# Building a nanobody interface, one variant at a time

The target was a DUF2621 family protein from an Omnitrophica bacterium, and the sequence used may be only one of its domains. The binder was a nanobody, a single antibody domain that reaches its target mainly through three loops, CDR1 to CDR3.

Target sequence: MTDPDRIPMKWEEETERKFNIVLEQIPALIRGVAETLVSKKAVRIVREDNRQLVEEKDMVAAFFSETPAGFRKDMIRSLEELGVDYKAYGFNAD

Starting nanobody: QVQLVESGGGLVQPGGSLRLSCAASGITLRGKSVGWYRQAPGKQRELVARSISPTLTKYADSVKGRFTISRDNDKSTVYLQMNSLKPEDTAVYYCNIRTLWSSFYGDGDSWGQGTQVTVSS

Co-folded model of the target and the binder:
Amino acid sequence: MTDPDRIPMKWEEETERKFNIVLEQIPALIRGVAETLVSKKAVRIVREDNRQLVEEKDMVAAFFSETPAGFRKDMIRSLEELGVDYKAYGFNAD
Amino acid sequence: QVQLVESGGGLVQPGGSLRLSCAASGITLRGKSVGWYRQAPGKQRELVARSISPTLTKYADSVKGRFTISRDNDKSTVYLQMNSLKPEDTAVYYCNIRTLWSSFYGDGDSWGQGTQVTVSS
């Protein structure tokens, strides 16, 4: 059953651009799963906050939440290259 | 086996131009962050320019407006166009290709052997 009142979640333009850059860096074998897990988590964060826009903080929180421990270093390197200050959002490299 | 070979360095007068090339073999550039670093005698290696993706680049403040990084993913080649060269640009220039999300084998950085750039009157 489709909910006709459900509005697709919008992403801040620069946040979506950064998200897509990280996805291109993720190996193709796991990219589709990574996209699904992270984007769904980011959208869930925003909806639970009663907001309508995915911002950088939501994308960062989603990456920290959904990235397996074995890829945490890689995820952090991707964010650091993009100039994303994840520490300002309360996350640490360790 | 990944190999990076830089070329295009040399001796040039201040105000001159050089174009550096980095030919990569054993690796594809798509999805990879590519960059140029330099090291002058007695100094630490420093970032000059990095192409994080085809649409996102970073430059050291000292080279902004003078240097341009570019890449040709189909030819597996990274370029650095250096204009308005100054004596302080004198260094060995190194190509770097960074494969992110490669946790199976540790850091995914690949480095070339370097090419000398000398800017002197």

Residues were numbered sequentially along each chain, not by an antibody scheme. Poses and affinity changes alike were predicted by a computational model, not measured, so whether any of these designs really binds is unknown.

In the starting pose, the nanobody sat on a largely helical face of the target. W101 in CDR3 was the centerpiece. It lay among target residues V22, Q25, I26, P27, T67, F71, D74 and M75, and hydrogen-bonded to S78 and, through its backbone, to D74. Nearby, L100 touched target Q25 and R77, and S103 touched F71. A second cluster formed around target E81, where R50 and R98 made salt bridges, S33 and K58 hydrogen-bonded, and I52 made contact. At the edge, S53 and L56 rested on target I21, while the backbone of T55 hydrogen-bonded to R17.

This design was the first reference. Each variant was built on the current reference, and replaced it only if its predicted affinity was higher.

## 1. R98E

R98, in CDR3, formed a salt bridge with target E81. This mutation put an acid where the base had been.

Predicted affinity fell. E98 now sat close to E81, negative beside negative, and that repulsion is the likeliest reason. Elsewhere, S103 gained a hydrogen bond to target D74, and F104 and Y105 reached P27, but T55 lost its bond to R17 and W101 lost V22 and T67. The reference stayed as it was.

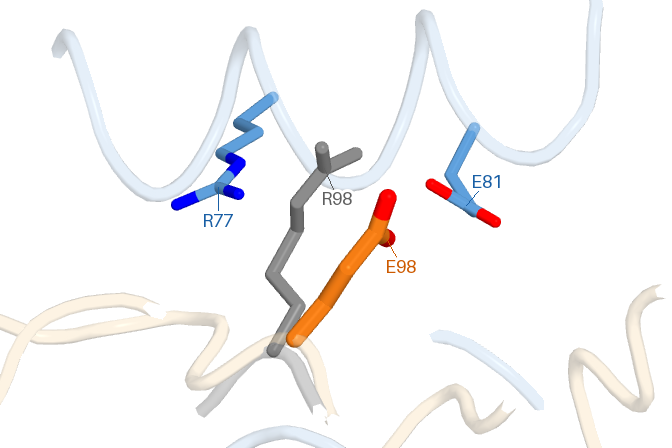
Close-up of R98E, with the old side chain in gray, the new one in orange, and target residues R77 and E81 in blue. Dashes in these pictures mark polar contacts in a single prediction; some don't hold up in repeat predictions, and the text doesn't count them.

## 2. S33E/L100R/D107S

Three mutations came together. S33, in CDR1, hydrogen-bonded to target E81; L100, in CDR3, lay against Q25 and R77; D107, also in CDR3, had no steady contact with the target.

Predicted affinity was far lower, and the model could not place this variant with confidence. Charge offers a plausible reason: E33 would bring an acid toward E81, and R100 a base toward R77. The trial cannot divide the loss among the three, and the reference was kept.

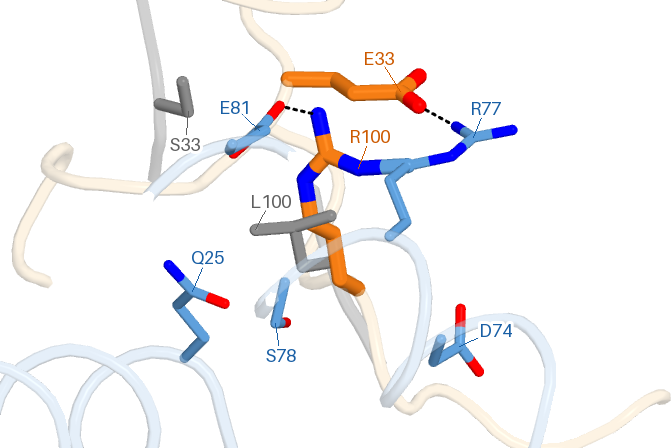
Close-up of S33E and L100R, with target residues Q25, D74, R77, S78 and E81.

## 3. T99Q/W101L/G106E

Here the central tryptophan became leucine, losing its aromatic rings. Its neighbors T99 and G106, neither of which had a steady target contact, became glutamine and glutamate.

The variant fared far worse: predicted affinity dropped steeply, with no reliable pose to inspect. Leucine is greasy but smaller than tryptophan and cannot hydrogen-bond through its side chain, so it probably filled the site less well. The other two mutations may have contributed. The reference did not change.

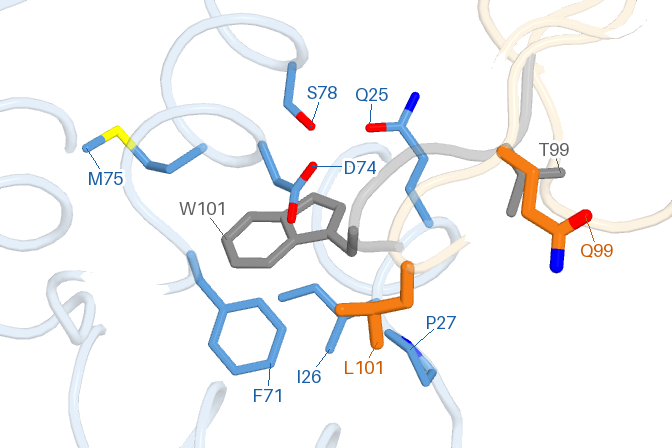
Close-up of T99Q and W101L, with the variant laid onto the earlier design's pose and target residues Q25, I26, P27, F71, D74, M75 and S78.

## 4. W101E

This variant changed W101 alone, replacing the large aromatic side chain amid I26, P27, F71 and M75 with a charged one.

Predicted affinity again fell a long way, and this time a single mutation was responsible. No trustworthy pose emerged, so new contacts cannot be described. The likely reason is that glutamate suits a mostly hydrophobic patch poorly, all the more with the acid D74 beside it. The reference held.

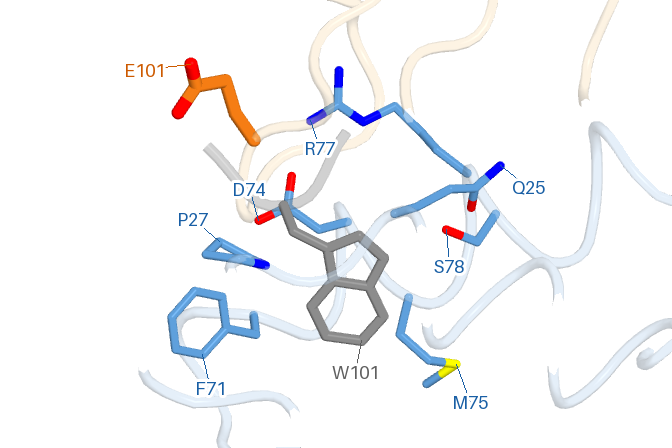
Close-up of W101E, with the variant laid onto the earlier design's pose and target residues Q25, P27, F71, D74, M75, R77 and S78.

## 5. G31S/I52L/S103N

These mutations were modest in chemistry but spread over all three loops. G31 made only light contact with target E24 and Q25, I52 touched E81, and S103 rested on F71.

Predicted affinity was much lower, and the pose was uncertain. Nothing in the old contacts clearly explains so large a drop from such mild substitutions, and the trial does not show which one mattered. The reference remained in place.

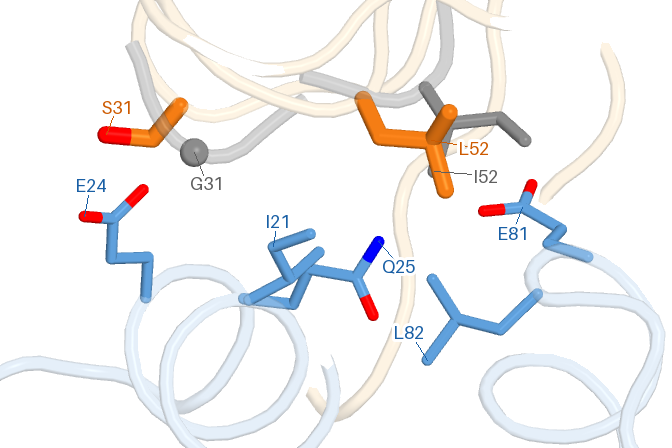
Close-up of G31S and I52L, with target residues I21, E24, Q25, E81 and L82.

## 6. S33Y/L100A/D107Y

S33 and L100 changed again, one growing and the other shrinking. S33 had its hydrogen bond to target E81, L100 its contacts with Q25 and R77, and D107 no steady partner.

The result was another large fall in predicted affinity, without a dependable pose. Size may be the issue, since tyrosine is far bulkier than serine and alanine covers less surface than leucine. With D107Y also present, no single culprit can be named. The reference was unchanged.

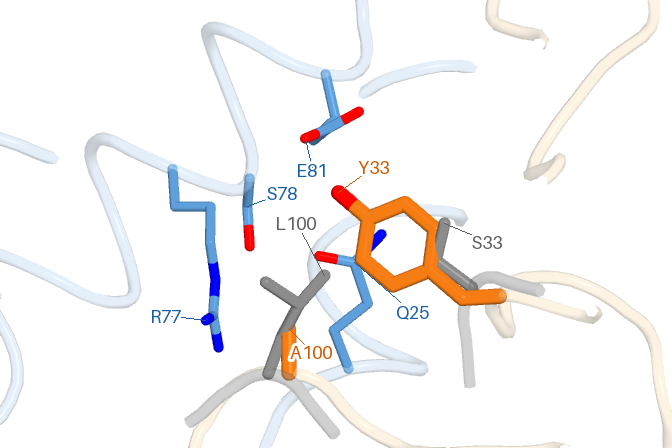
Close-up of S33Y and L100A, with target residues Q25, R77, S78 and E81.

## 7. S102N

S102, near the tip of CDR3, only lightly touched target D74. The mutation exchanged one small polar residue for a somewhat larger one.

Predicted affinity was essentially unchanged. In the new pose, the backbone of N102 hydrogen-bonded to D74, and S103 gained a hydrogen bond to the same residue. These additions brought no predicted benefit, a reminder that counting contacts is not the same as estimating affinity. The reference carried on.

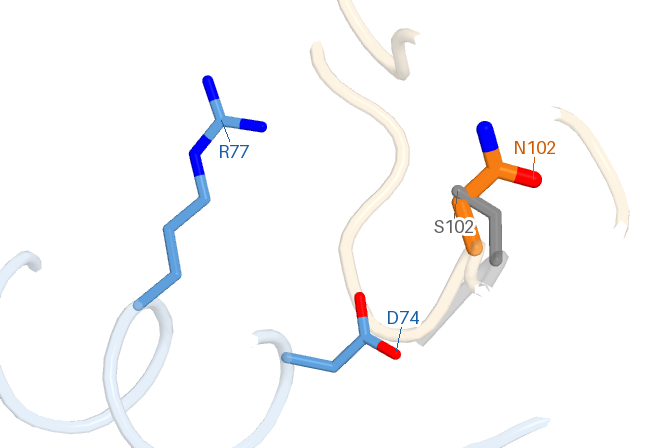
Close-up of S102N, with target residues D74 and R77.

## 8. R50N/L100E/S103T

R50, in CDR2, held a salt bridge with target E81, which asparagine, being uncharged, could not keep. L100, beside Q25 and R77, became an acid, and S103, on F71, became threonine.

Predicted affinity plunged, and the model settled on no clear pose. Losing the positive charge opposite E81 is a reasonable suspect. Still, L100E and S103T were present too, so the blame stays shared. The reference stood.

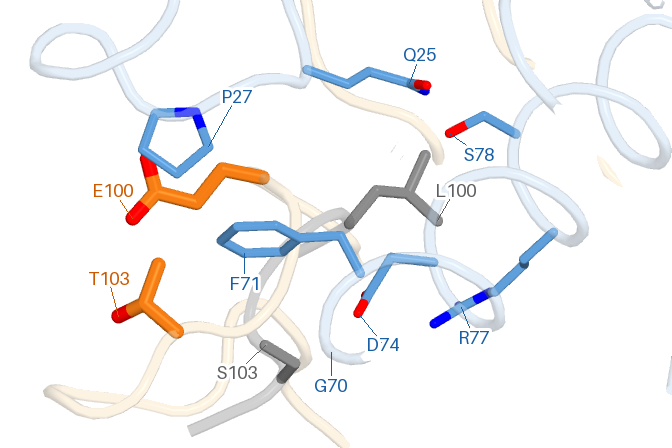
Close-up of L100E and S103T, with target residues Q25, P27, G70, F71, D74, R77 and S78.

## 9. L56Y/S102P/D107G

L56, in CDR2, rested on target I21. It became tyrosine, while S102, lightly touching D74, became proline and the contact-free D107 became glycine.

Predicted affinity was lower, though not drastically so. Y56 reached R17, I21 and L82, a broader footprint than leucine had. P102 made only light contact with D74 and R77, and G107 made none. Elsewhere, I52 gained L82, L100 gained E81, and the backbone of T99 bonded to R77. Against that, K58 lost its hydrogen bond to E81's backbone, and W101 lost V22 and T67. Those losses may have outweighed the gains, but the trial does not say which mutation caused them. The reference was retained.

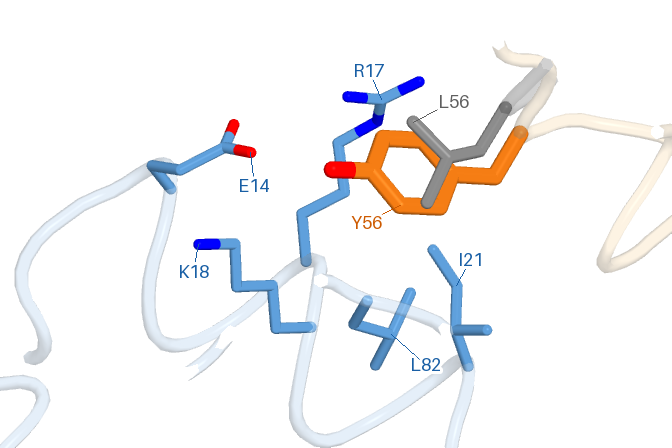
Close-up of L56Y, with target residues E14, R17, K18, I21 and L82.

## 10. S33N/W101V/S103H

This variant again altered the central tryptophan, now to the much smaller valine. S33, bonded to target E81, became asparagine, and S103, on F71, became histidine.

Predicted affinity was far lower, and no pose could be relied on. Valine would leave much of tryptophan's space empty, a likely contributor given how many target residues W101 touched. The other two mutations cannot be cleared. The reference stayed put.

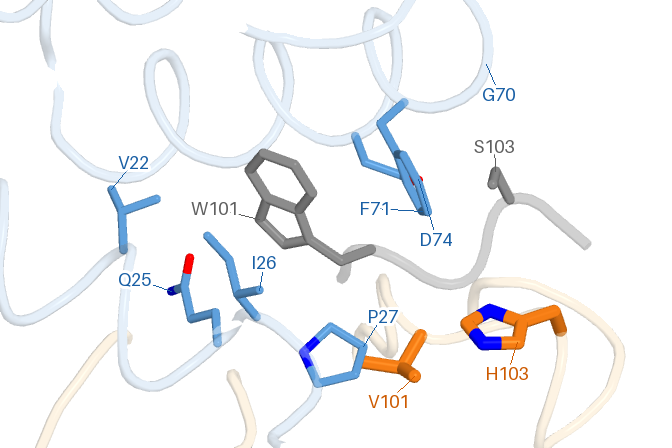
Close-up of W101V and S103H, with the variant laid onto the earlier design's pose and target residues V22, Q25, I26, P27, G70, F71 and D74.

## 11. S102P

Proline returned at position 102, this time alone. The serine it replaced had only light contact with target D74.

On its own, the mutation cut predicted affinity severely. P102 itself sat more firmly against D74, and T99's backbone bonded to R77. Yet CDR2 shifted its partners: S53 and T55 now hydrogen-bonded to E24, S53 left I21, T55 lost R17, and R50 lost its salt bridge with E81. Proline restricts the backbone, which may have reshaped the loop and disturbed the fit. The earlier variant containing S102P fell less far, so its companions may have softened the effect. The reference was not replaced.

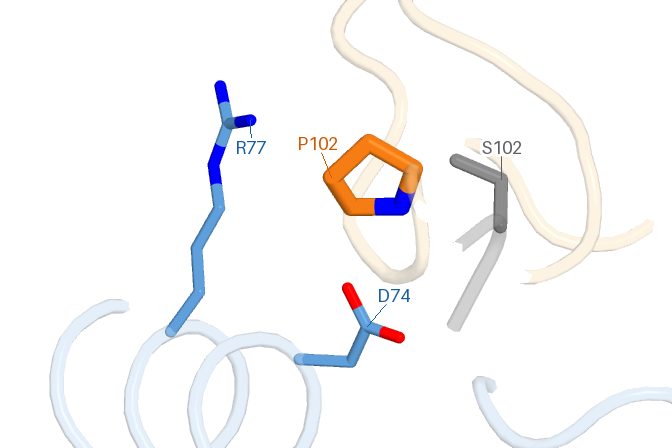
Close-up of S102P, with target residues D74 and R77.

## 12. G108M

G108, late in CDR3, made only slight contact with target R77. Methionine gave it a long, flexible side chain.

A large drop in predicted affinity followed, with no confident placement. Because G108 did so little at the interface, lost contacts hardly explain this. Glycine allows backbone shapes that other residues resist, so the loop itself may have been disturbed. The same reference went forward.

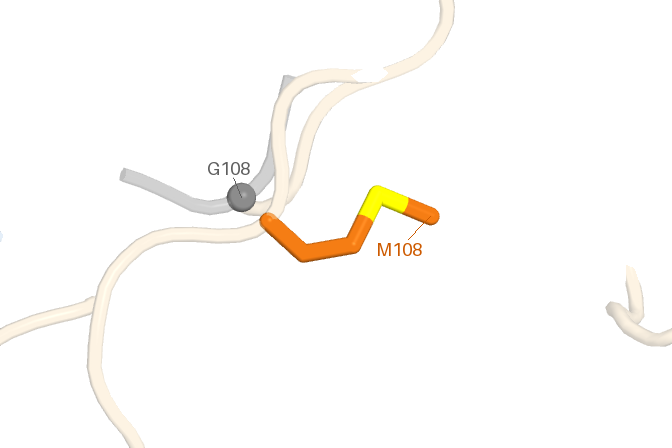
Close-up of G108M, with the variant laid onto the earlier design's pose and no target residue close enough to be drawn.

## 13. T55S

T55, in CDR2, hydrogen-bonded to target R17 through its backbone. Serine keeps the hydroxyl and drops a methyl group.

Predicted affinity hardly moved. S55 made only light contact with R17, and the backbone bond was no longer seen. That bond apparently counted for little here. With nothing gained, the reference was kept.

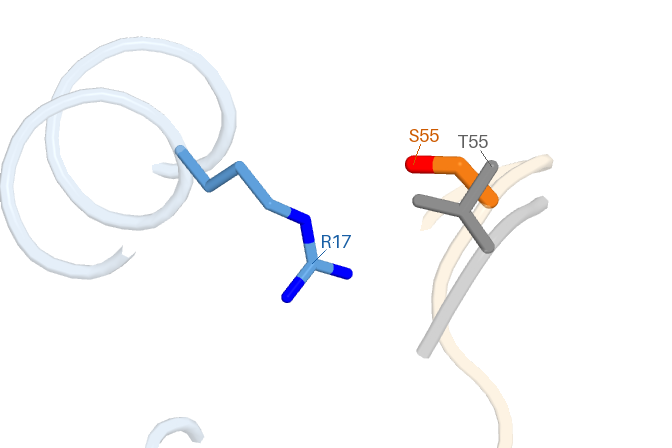
Close-up of T55S, with target residue R17.

## 14. L56F

Position 56 came up again, now alone. L56 rested on target I21, and the mutation replaced it with a flat aromatic ring.

Predicted affinity rose, and this variant became the new reference. F56 touched both I21 and L82, and I52 gained contact with L82 as well. The larger hydrophobic side chain probably covered more of this greasy edge.

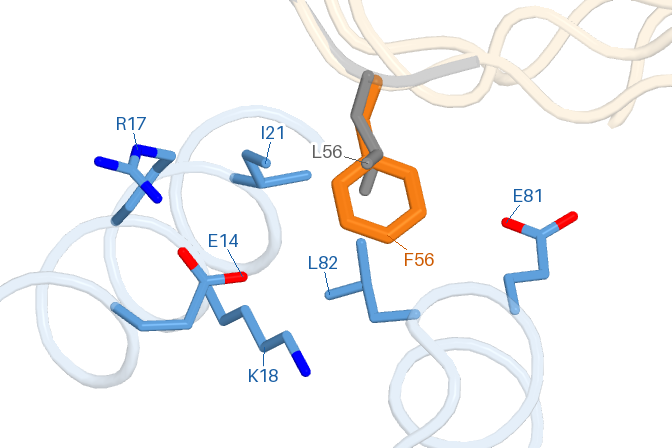
Close-up of L56F, with target residues E14, R17, K18, I21, E81 and L82.

## 15. T55S/L100V/S102H

In the new reference's pose, T55 had no steady contact, L100 lay against target D74, R77 and S78, and S102 lightly touched P27, F71 and D74. All three changed at once.

Predicted affinity was higher again, so the reference moved to this variant, which kept F56. H102 hydrogen-bonded to R77, lay against it, and bonded to D74 through its backbone. V100 touched Q25, R77 and S78, with a backbone bond to R77, and the backbone of S55 bonded to R17. W101 gained P27 and a side-chain bond to D74's backbone but lost V22, while R98 moved away from R77, a residue of like charge. The added polar contacts at H102 plausibly helped, though the gain belongs to the set.

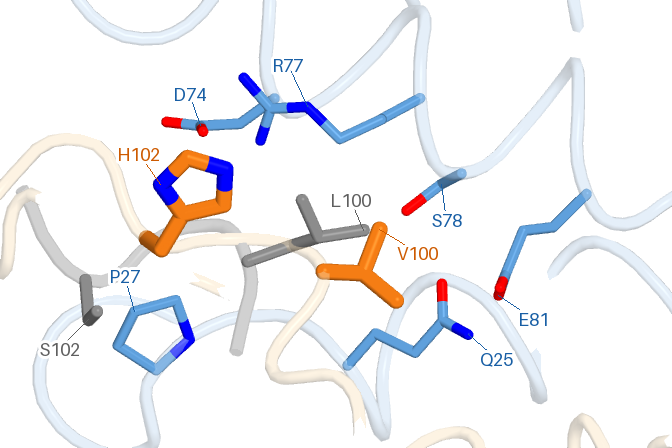
Close-up of L100V and S102H, with target residues Q25, P27, D74, R77, S78 and E81.

## 16. T28I/S55T/D107G

S55 reverted to threonine; its backbone had been bonded to target R17. T28, in CDR1, and D107, in CDR3, had no steady contacts, and became isoleucine and glycine.

Predicted affinity climbed once more, and this variant became the reference. T55 kept the backbone bond to R17, while I28 and G107 still touched nothing steadily. The one new contact was Y105 against P27. That is thin evidence, and the contacts do not really explain the gain or assign it to one mutation.

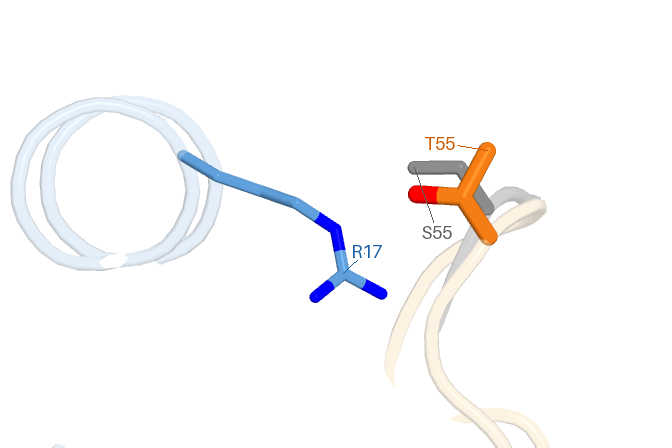
Close-up of S55T, with target residue R17.

## 17. S33H

S33 still hydrogen-bonded to target E81. Histidine replaced it, alone.

Predicted affinity fell sharply, and the reference stayed. Yet H33 hydrogen-bonded to both Q25 and E81 and lay against E81, more contact than serine had made. The contacts therefore do not explain the loss. One possibility is that the bulkier ring carried a cost in fit that they do not show.

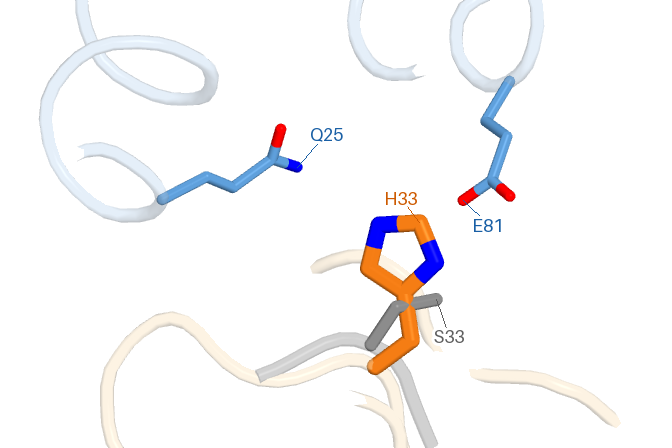
Close-up of S33H, with target residues Q25 and E81.

## The final design

The best design was the variant from trial 16. It differed from the start by T28I, L56F, L100V, S102H and D107G, and its predicted affinity was far higher than the starting design's.

Final nanobody: QVQLVESGGGLVQPGGSLRLSCAASGIILRGKSVGWYRQAPGKQRELVARSISPTFTKYADSVKGRFTISRDNDKSTVYLQMNSLKPEDTAVYYCNIRTVWHSFYGGGDSWGQGTQVTVSS

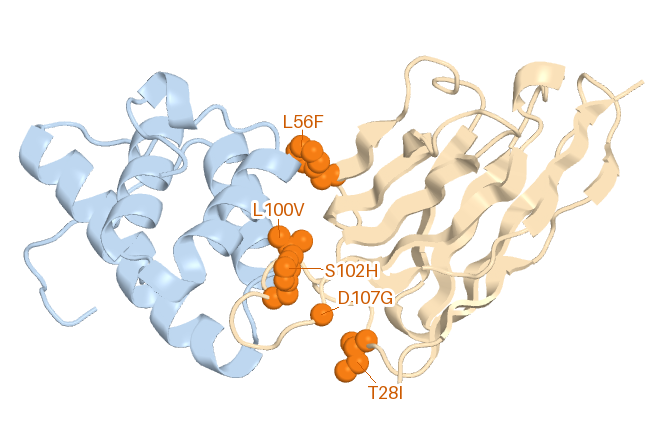
The whole final complex, with the target in pale blue, the binder in pale orange, and the side chains that differ from the start as orange spheres.

## What this target wants from a binder

The predictions favored a large aromatic anchor at position 101, set among target residues Q25, I26, P27, F71 and M75, with hydrogen bonds to D74 and S78. Glutamate there was costly by itself, and leucine and valine appeared only in variants that fared badly.

Around target E81, they favored a positive charge at 98 and a small serine at 33. Reversing the charge at 98 hurt, as did histidine at 33. R50 is less certain: its loss was tested only in company, and its salt bridge was not among the final design's steady contacts.

At position 56, phenylalanine suited the greasy edge formed by I21 and L82. Tyrosine came only with other mutations, so it remains unsettled. Position 55 tolerated serine or threonine.

Near target D74 and R77, position 102 accepted asparagine without gain, and histidine belonged to a variant that improved. Proline was best avoided. Valine at 100 came in that same improved variant, while arginine, glutamate and alanine appeared only in poor ones. Serine at 103 was never improved upon, though its replacements were never tested alone.

Finally, the predictions favored leaving G108 alone: a residue that scarcely touches the target can still matter to the loop that does.